# Nonpolar Patches and Acidic Edges on a HicB-like Antitoxin

How do you cover an oily surface that has carboxylates along its edge? A binder must shield the nonpolar side chains from water without leaving nearby charges and backbone groups short of partners. That is the problem posed by our target, a bacterial protein with a HicB-like antitoxin domain.

Target sequence: MKPLPQKRGPHLNLPVVFSPEPEGGFTVTVPSLPGCVTFGKNLNEAKQMAQEAIELYLEDLAADGESLPANTDAFLSTVAVTLPRPALMHA

Starting minibinder, 66 residues: SNEERLKVLKMAAKLLRRLLKRLEKRAEEEGGDEELIELIRALKEFFRRFEEKYPEELAREILRQQ

Here is the predicted structure of the unmutated complex.
């Protein structure tokens, strides 16, 4: 039996990176929270684990008397690049 | 920035241990959820690979604390 979702104060939105693993699943990292890392078998699970990991991370910050993050205008994006010529990469 | 990398590794290891404890407690309370049990196994393997990748840096930090 899982606890019901809790209704509480303001929500914090943080960018999260999901990195596919060769053997399946996703490694989760949080760029704004150094050391916040976890894993999920699929994207849905990885999102849930990200939320749990972030909550634990923030608990540790608060317990240590450190400032909690505020909402930020930071975002994740991608850019296209051209790889160097093969001669520059390998002989 | 080796001090920053070690601090981040310690934070990650601490977080992963706490997360594993939380999931294991949940599995005991809920009993036999195959998806949860499989997740716990996968996360333990993930943590073990994390420790293998940086064992010397973590060991040096433990000695520094003593």
């Amino acid at each position: 039996m899982k606890p019901l979702p809790q209704k509480r104060g303001p929500h914090l939105n943080l960018p999260v990176v999901f990195s596919p693993e060769p053997e399946g699943g996703f490694t989760v990292t949080v760029p704004s929270l150094p050391g916040c890392v976890t894993f999920g078998k699929n994207l849905n699970e990885a999102k849930q684990m990200a939320q749990e990991a972030i909550e634990l991370y923030l608990e540790d910050l608060a317990a240590d008397g450190e400032s909690l993050p505020a909402n930020t205008d930071a975002f994740l994006s991608t850019v296209a690049v051209t790889l160097p010529r093969p001669a520059l990469m390998h002989a | 920035s080796n001090e920053e990398r070690l601090k981040v590794l310690k934070m990650a290891a601490k977080l992963l241990r706490r997360l594993l404890k939380r999931l294991e407690k949940r599995a005991e309370e809920e009993g036999g959820d195959e998806e949860l049990i499989e997740l716990i196994r996968a996360l333990k393997e993930f943590f073990r690979r994390f420790e293998e990748k940086y064992p010397e840096e973590l060991a040096r930090e433990i000695l520094r604390q003593q």

Every structure and binding change here is a computed prediction, with nothing measured. A script chooses the edits, and each trial is compared with the best design so far, which we call the reference.

## The target's strands and helical face

Trial 1 makes L16->V + F46->E, and the predicted effect is negative. In the reference, binder L16 rests on target V37, while binder F46 covers target T27, V37 and F39. The variant has no reliable placement. Shortening one side chain and charging the other probably undermines this strand patch, though we cannot divide the blame.

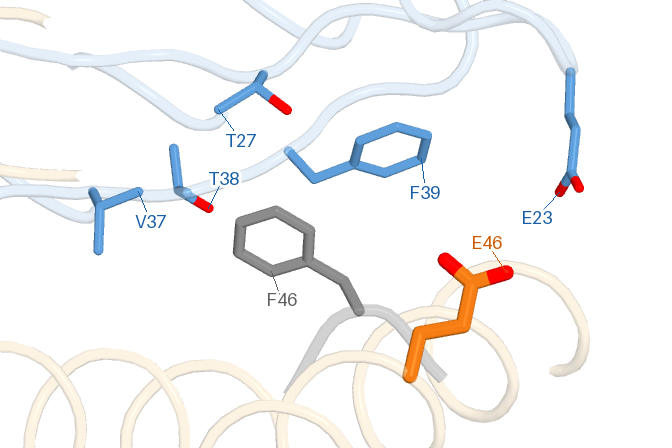
F46->E, overlaid on the reference pose near target T27, V37 and F39, with the old side chain gray, the new one orange and target residues blue. Each close-up shows one of several predicted models, with close polar atoms joined by dashes; the text follows the consensus of the predictions, so the two can differ.

Trial 2, V8->S + R22->I + R26->E, is disfavored by the calculation. Binder V8 sits against target P34, and both arginines pair with target E52. The variant's position is uncertain, but putting an acid where E52 had a positive partner could cause repulsion.

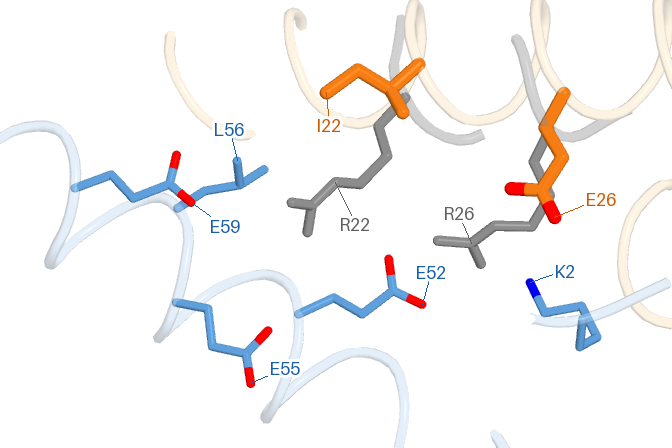
R22->I + R26->E, overlaid on the reference pose near target E52 and L56.

In trial 3, M11->V + L19->F + R26->K gives a predicted loss. Binder M11 reaches target Y57, L19 lies on target M49 and L56, and R26 pairs with target E52. No clear binding mode emerges. Since lysine keeps the charge, I suspect the altered nonpolar shapes.

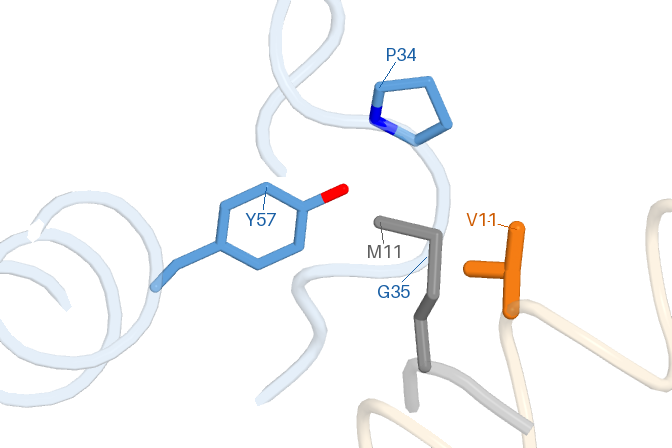
M11->V beside target P34, G35 and Y57.

Trial 4 pairs L19->F + F46->Y and is predicted to impair binding. The binder's leucine on the target helix becomes a rigid ring, and its phenylalanine on the strands acquires a hydroxyl. Either might fit poorly, but the docking is too uncertain to say which.

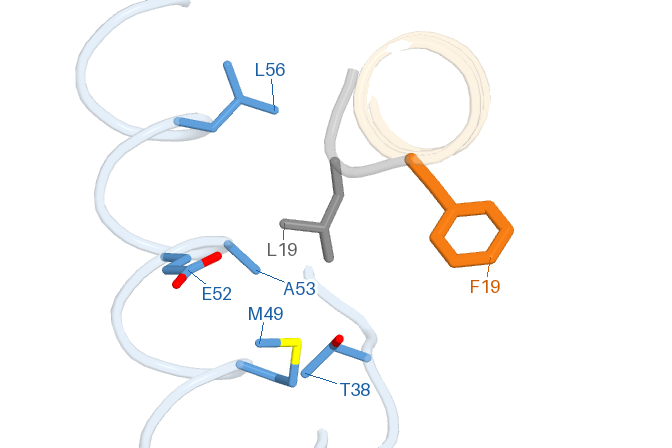
L19->F among target M49, E52, A53 and L56.

## The acidic edge around target L56

For trial 5, R18->Y + L19->I, the predicted effect is negative. Binder R18 lies along target L56 and forms salt bridges with target E59 and D60. Tyrosine lacks that charge, while isoleucine moves L19's branch closer to the backbone. The variant finds no convincing arrangement.

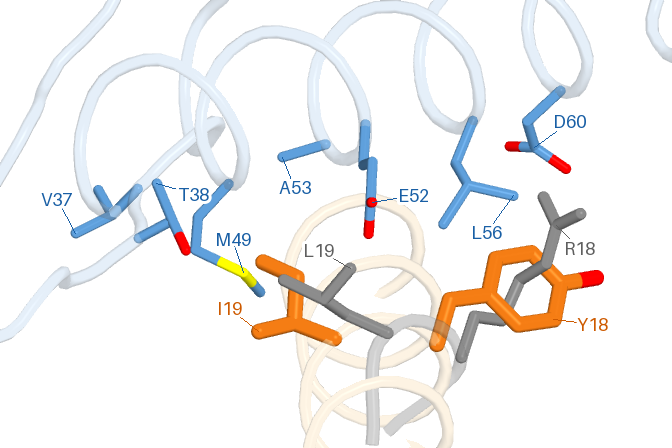
R18->Y + L19->I near target M49, L56 and D60.

Trial 6 is R18->Y alone, and it is predicted to diminish binding. The placement is again unreliable, but now one edit is responsible. Arginine seems suited to this spot because its hydrocarbon stem covers target L56 while its tip meets two acids.

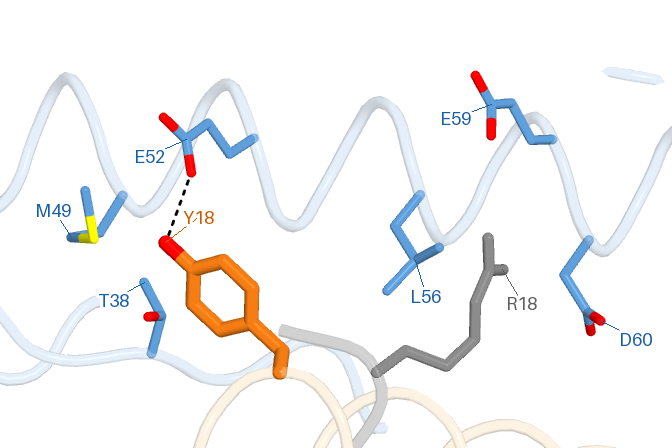
R18->Y beside target L56, E59 and D60.

With R22->L + E35->R, trial 7 returns a predicted loss. Binder R22 pairs with target E52 and touches L56, while binder E35 only grazes target K41. The new arginine might repel that lysine, but without a trustworthy complex the cause stays open.

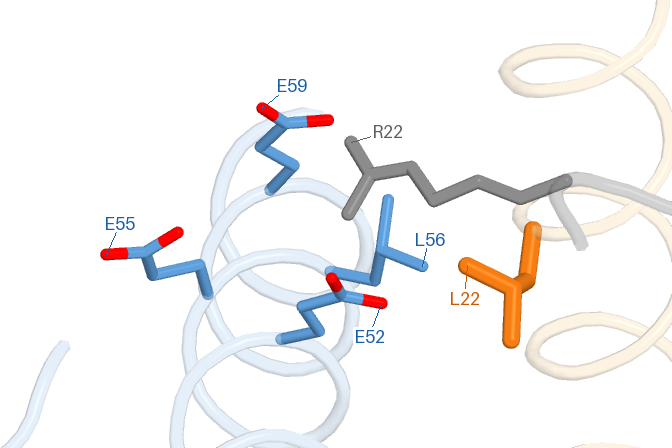
R22->L near target E52, L56 and E59.

## Around target M49

Trial 8, R22->M + L39->H, leaves predicted binding essentially unchanged. Binder M22 lies against target E52, giving up the salt bridge and the L56 contact. Binder H39 keeps leucine's contacts with target E45 and M49 and adds G40. So R22 is replaceable, at least in this pairing. We keep the starting design as the reference.

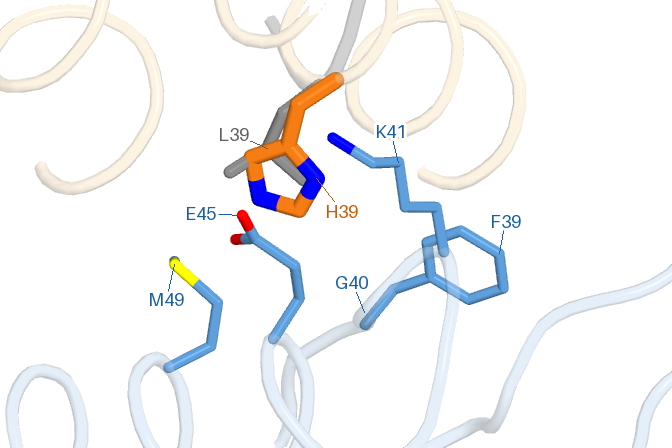
L39->H near target G40, E45 and M49.

Trial 9 introduces L23->K, for a predicted gain. The binder's leucine touched target M49; lysine keeps that contact and adds a salt bridge to target E52. Meanwhile binder R26 lets go of E52, and binder L43 settles against M49. The likely advantage is one side chain serving both a nonpolar neighbor and a charged one. This variant becomes the reference.

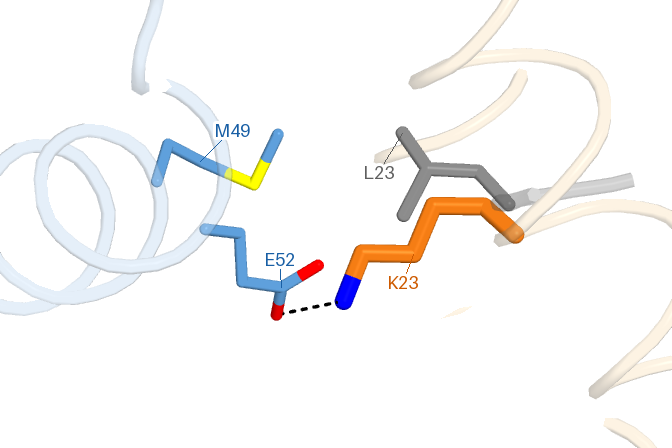
L23->K beside target M49 and E52.

Trial 10, R18->N + L19->Y, is strongly disfavored by the calculation. Asparagine is short and neutral where binder R18 spans to target E59 and D60. Tyrosine may crowd the space binder L19 fills among target M49, E52, A53 and L56. Both readings are inferences, as the variant cannot be placed reliably.

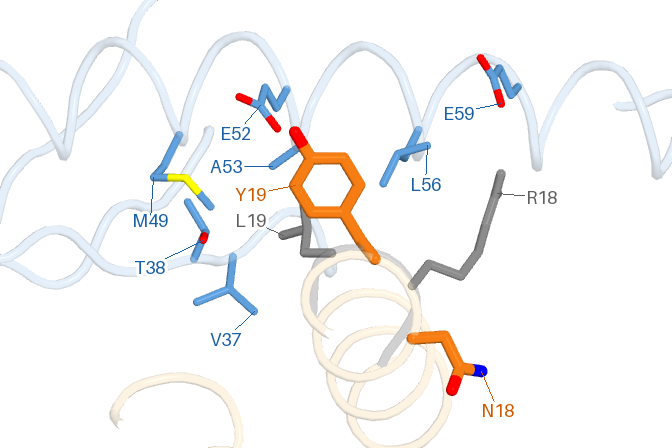
R18->N + L19->Y, overlaid on the reference pose near target M49, L56 and E59.

## Across the strands and their neighbors

In trial 11, R18->W + F46->Y brings a large predicted loss, with no well-defined complex. Tryptophan offers bulk but cannot replace binder R18's salt bridges. Tyrosine adds a polar group where binder F46 covers target T27, V37, T38 and F39, although its own cost remains unknown.

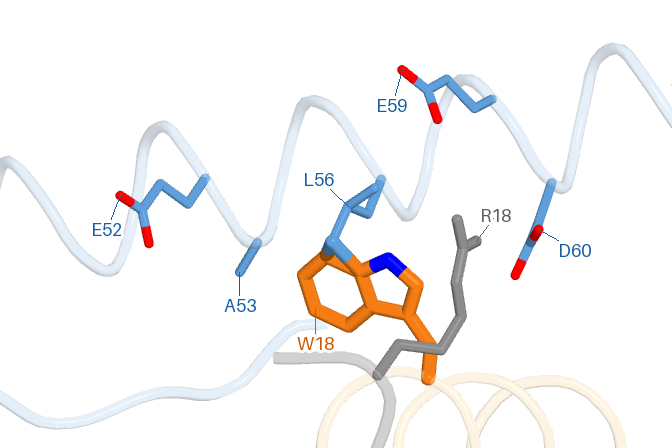
R18->W near target L56, E59 and D60.

Trial 12, A12->Y + L39->Y, is predicted to impair binding severely. Binder A12 sits close against target G35, and binder L39 against target E45 and M49. The docking becomes uncertain. Position 39 has already accepted histidine, so crowding at 12 is my first guess, though tyrosine could be too large at either.

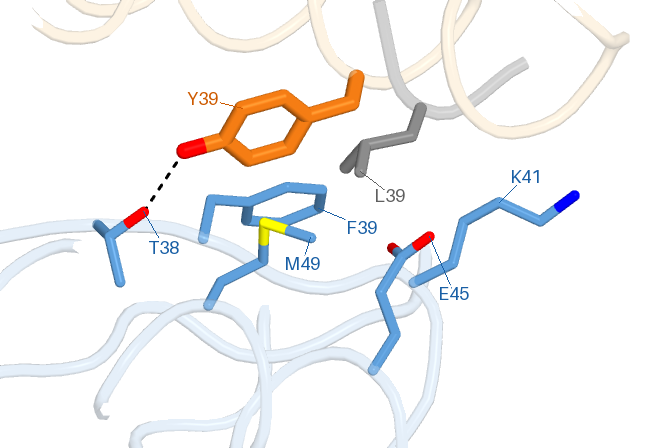
L39->Y near target F39, E45 and M49.

The predicted effect of trial 13, L16->G + R18->E, is strongly negative. Glycine removes the binder side chain touching target V37 and may loosen helix 1. Glutamate puts negative charge where R18 faces target E59 and D60. Repulsion is plausible, though no dependable structure shows it.

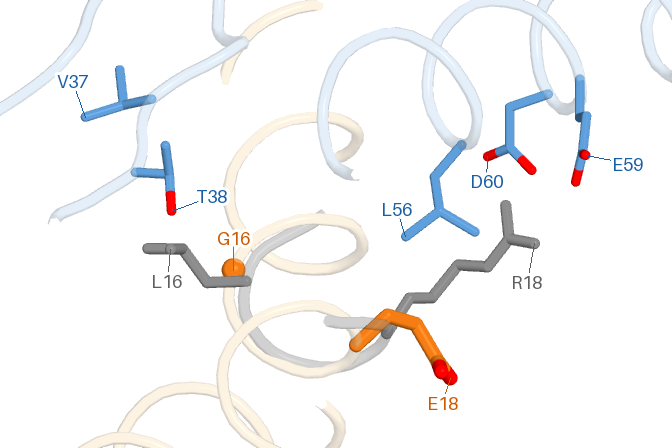
L16->G + R18->E near target V37, E59 and D60.

Trial 14 makes L16->Q + E38->D and is predicted to diminish binding sharply. Binder Q16 trades nonpolar contact with target V37 for a hydrogen bond to its backbone, while binder residue 38 still just brushes target K41. The binder shifts. Its M11 and R22 gain contacts with target L61 and L56, and R26 replaces K23 at target E52, but L39 leaves target E45 and L43 leaves M49. The new bond apparently does not repay the rearrangement.

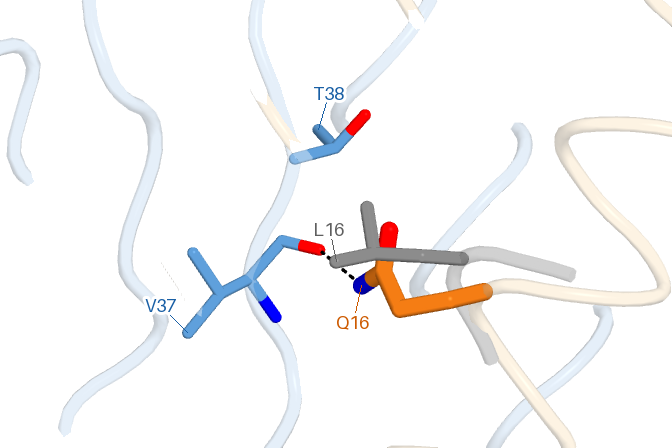
L16->Q beside target V37 and T38.

Trial 15, M11->P + F46->H + R49->E, produces a large predicted loss and no credible docking. Proline may disrupt helix 1 where binder M11 meets target Y57. Histidine makes the ring on the target strands more polar, and binder R49, which skims target E23, becomes a like charge. Any of these could contribute.

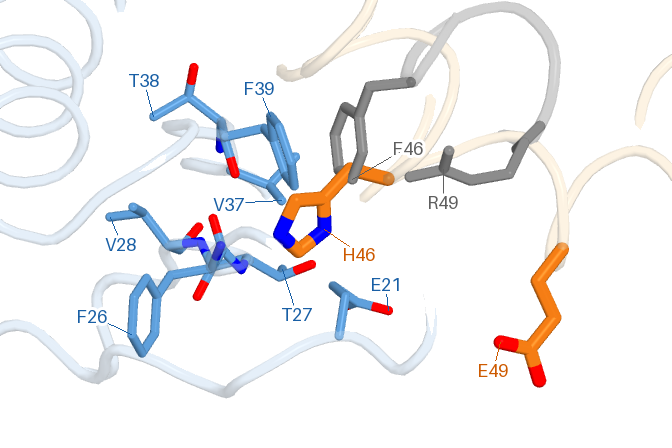
F46->H + R49->E, overlaid on the reference pose near target T27, V37 and F39.

## The target loops beside helix 1

Trial 16, A12->T + A42->G, is favored by the calculation. Where alanine simply touched target G35, binder T12 hydrogen-bonds to its backbone and also contacts target V37, which binder L16 releases. Binder G42 keeps little of alanine's contact with target F39, and binder E38 moves against target K41. Threonine's compact pairing of hydroxyl and methyl is an attractive explanation, but the edits are not separated. Both enter the reference.

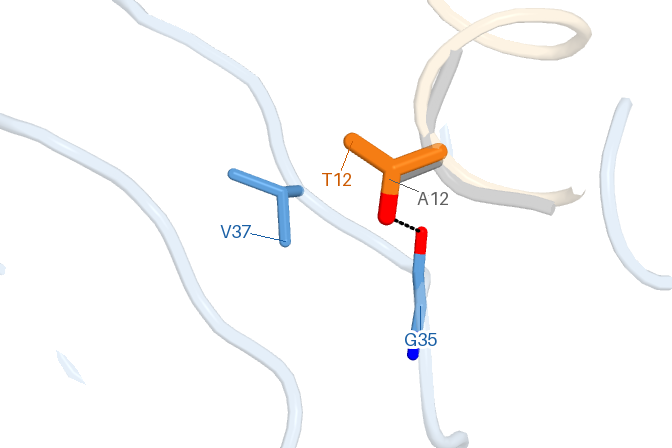
A12->T beside target G35 and V37.

Trial 17, V8->A + M11->K + R26->K, is predicted to boost binding. Binder A8 retains valine's contact with target P34. Binder K11 lies on target Y57, as methionine did, and adds a salt bridge to target E66. Binder K7 also pairs with E66, and K14 meets target D60, while binder E38 loses its hold on target K41. Position 26 has no lasting target contact before or after. The new charge pairs probably help, though no edit can take sole credit. We carry all three forward.

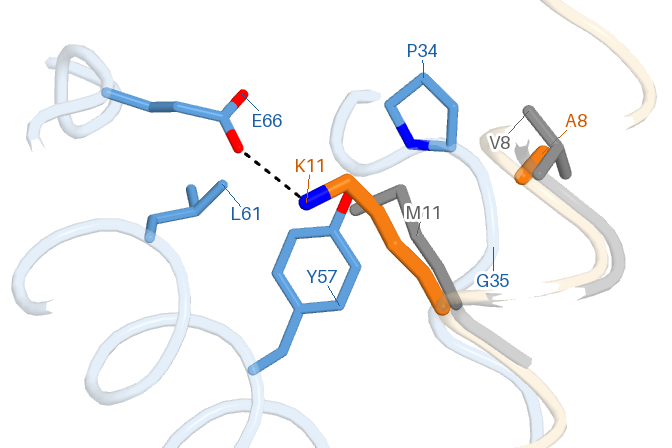
V8->A + M11->K near target P34, Y57 and E66.

## What the interface asks for

The best design overall comes from trial 17 and carries V8->A + M11->K + A12->T + L23->K + R26->K + A42->G. Its interface is confidently modelled, and its predicted gain over the start is large.

Final sequence: SNEERLKALKKTAKLLRRLLKRKEKKAEEEGGDEELIELIRGLKEFFRRFEEKYPEELAREILRQQ

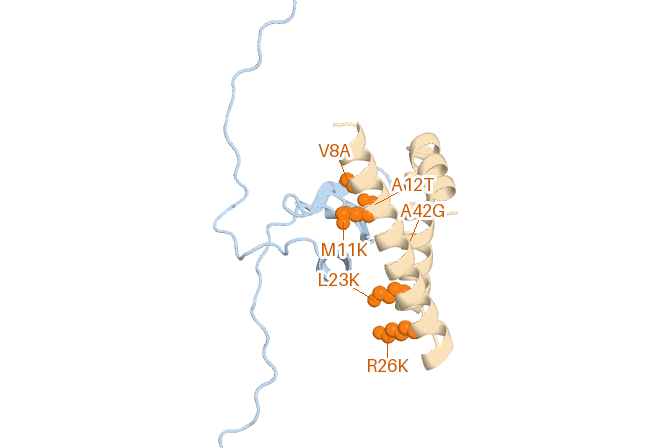
The final complex, with the target pale blue, the binder pale orange and side chains that differ from the start as orange spheres.

The predictions favor a nonpolar center. Binder L15 and L19 cover the target helix around A53 and L56, L39 meets target M49, and L16 and F46 lie on the strands. L15 is never varied, and the others change only alongside other edits, so their individual importance is inferred. Near the target's P34 and G35, small side chains fit: alanine at binder position 8 and a hydrogen-bonding threonine at 12.

At the edge, the predictions favor long, positive side chains that both pack and pair. Binder R18 spans target L56, E59 and D60; K23 spans M49 and E52; and K11 spans Y57 and E66. Binder K7, K14 and R49 add salt bridges to target E66, D60 and E23, respectively.

The calculation disfavors variants that remove the charge at binder position 18, put aromatic rings at 12 or 19, make 16 or 46 smaller or more polar, or place acids opposite the target's carboxylates.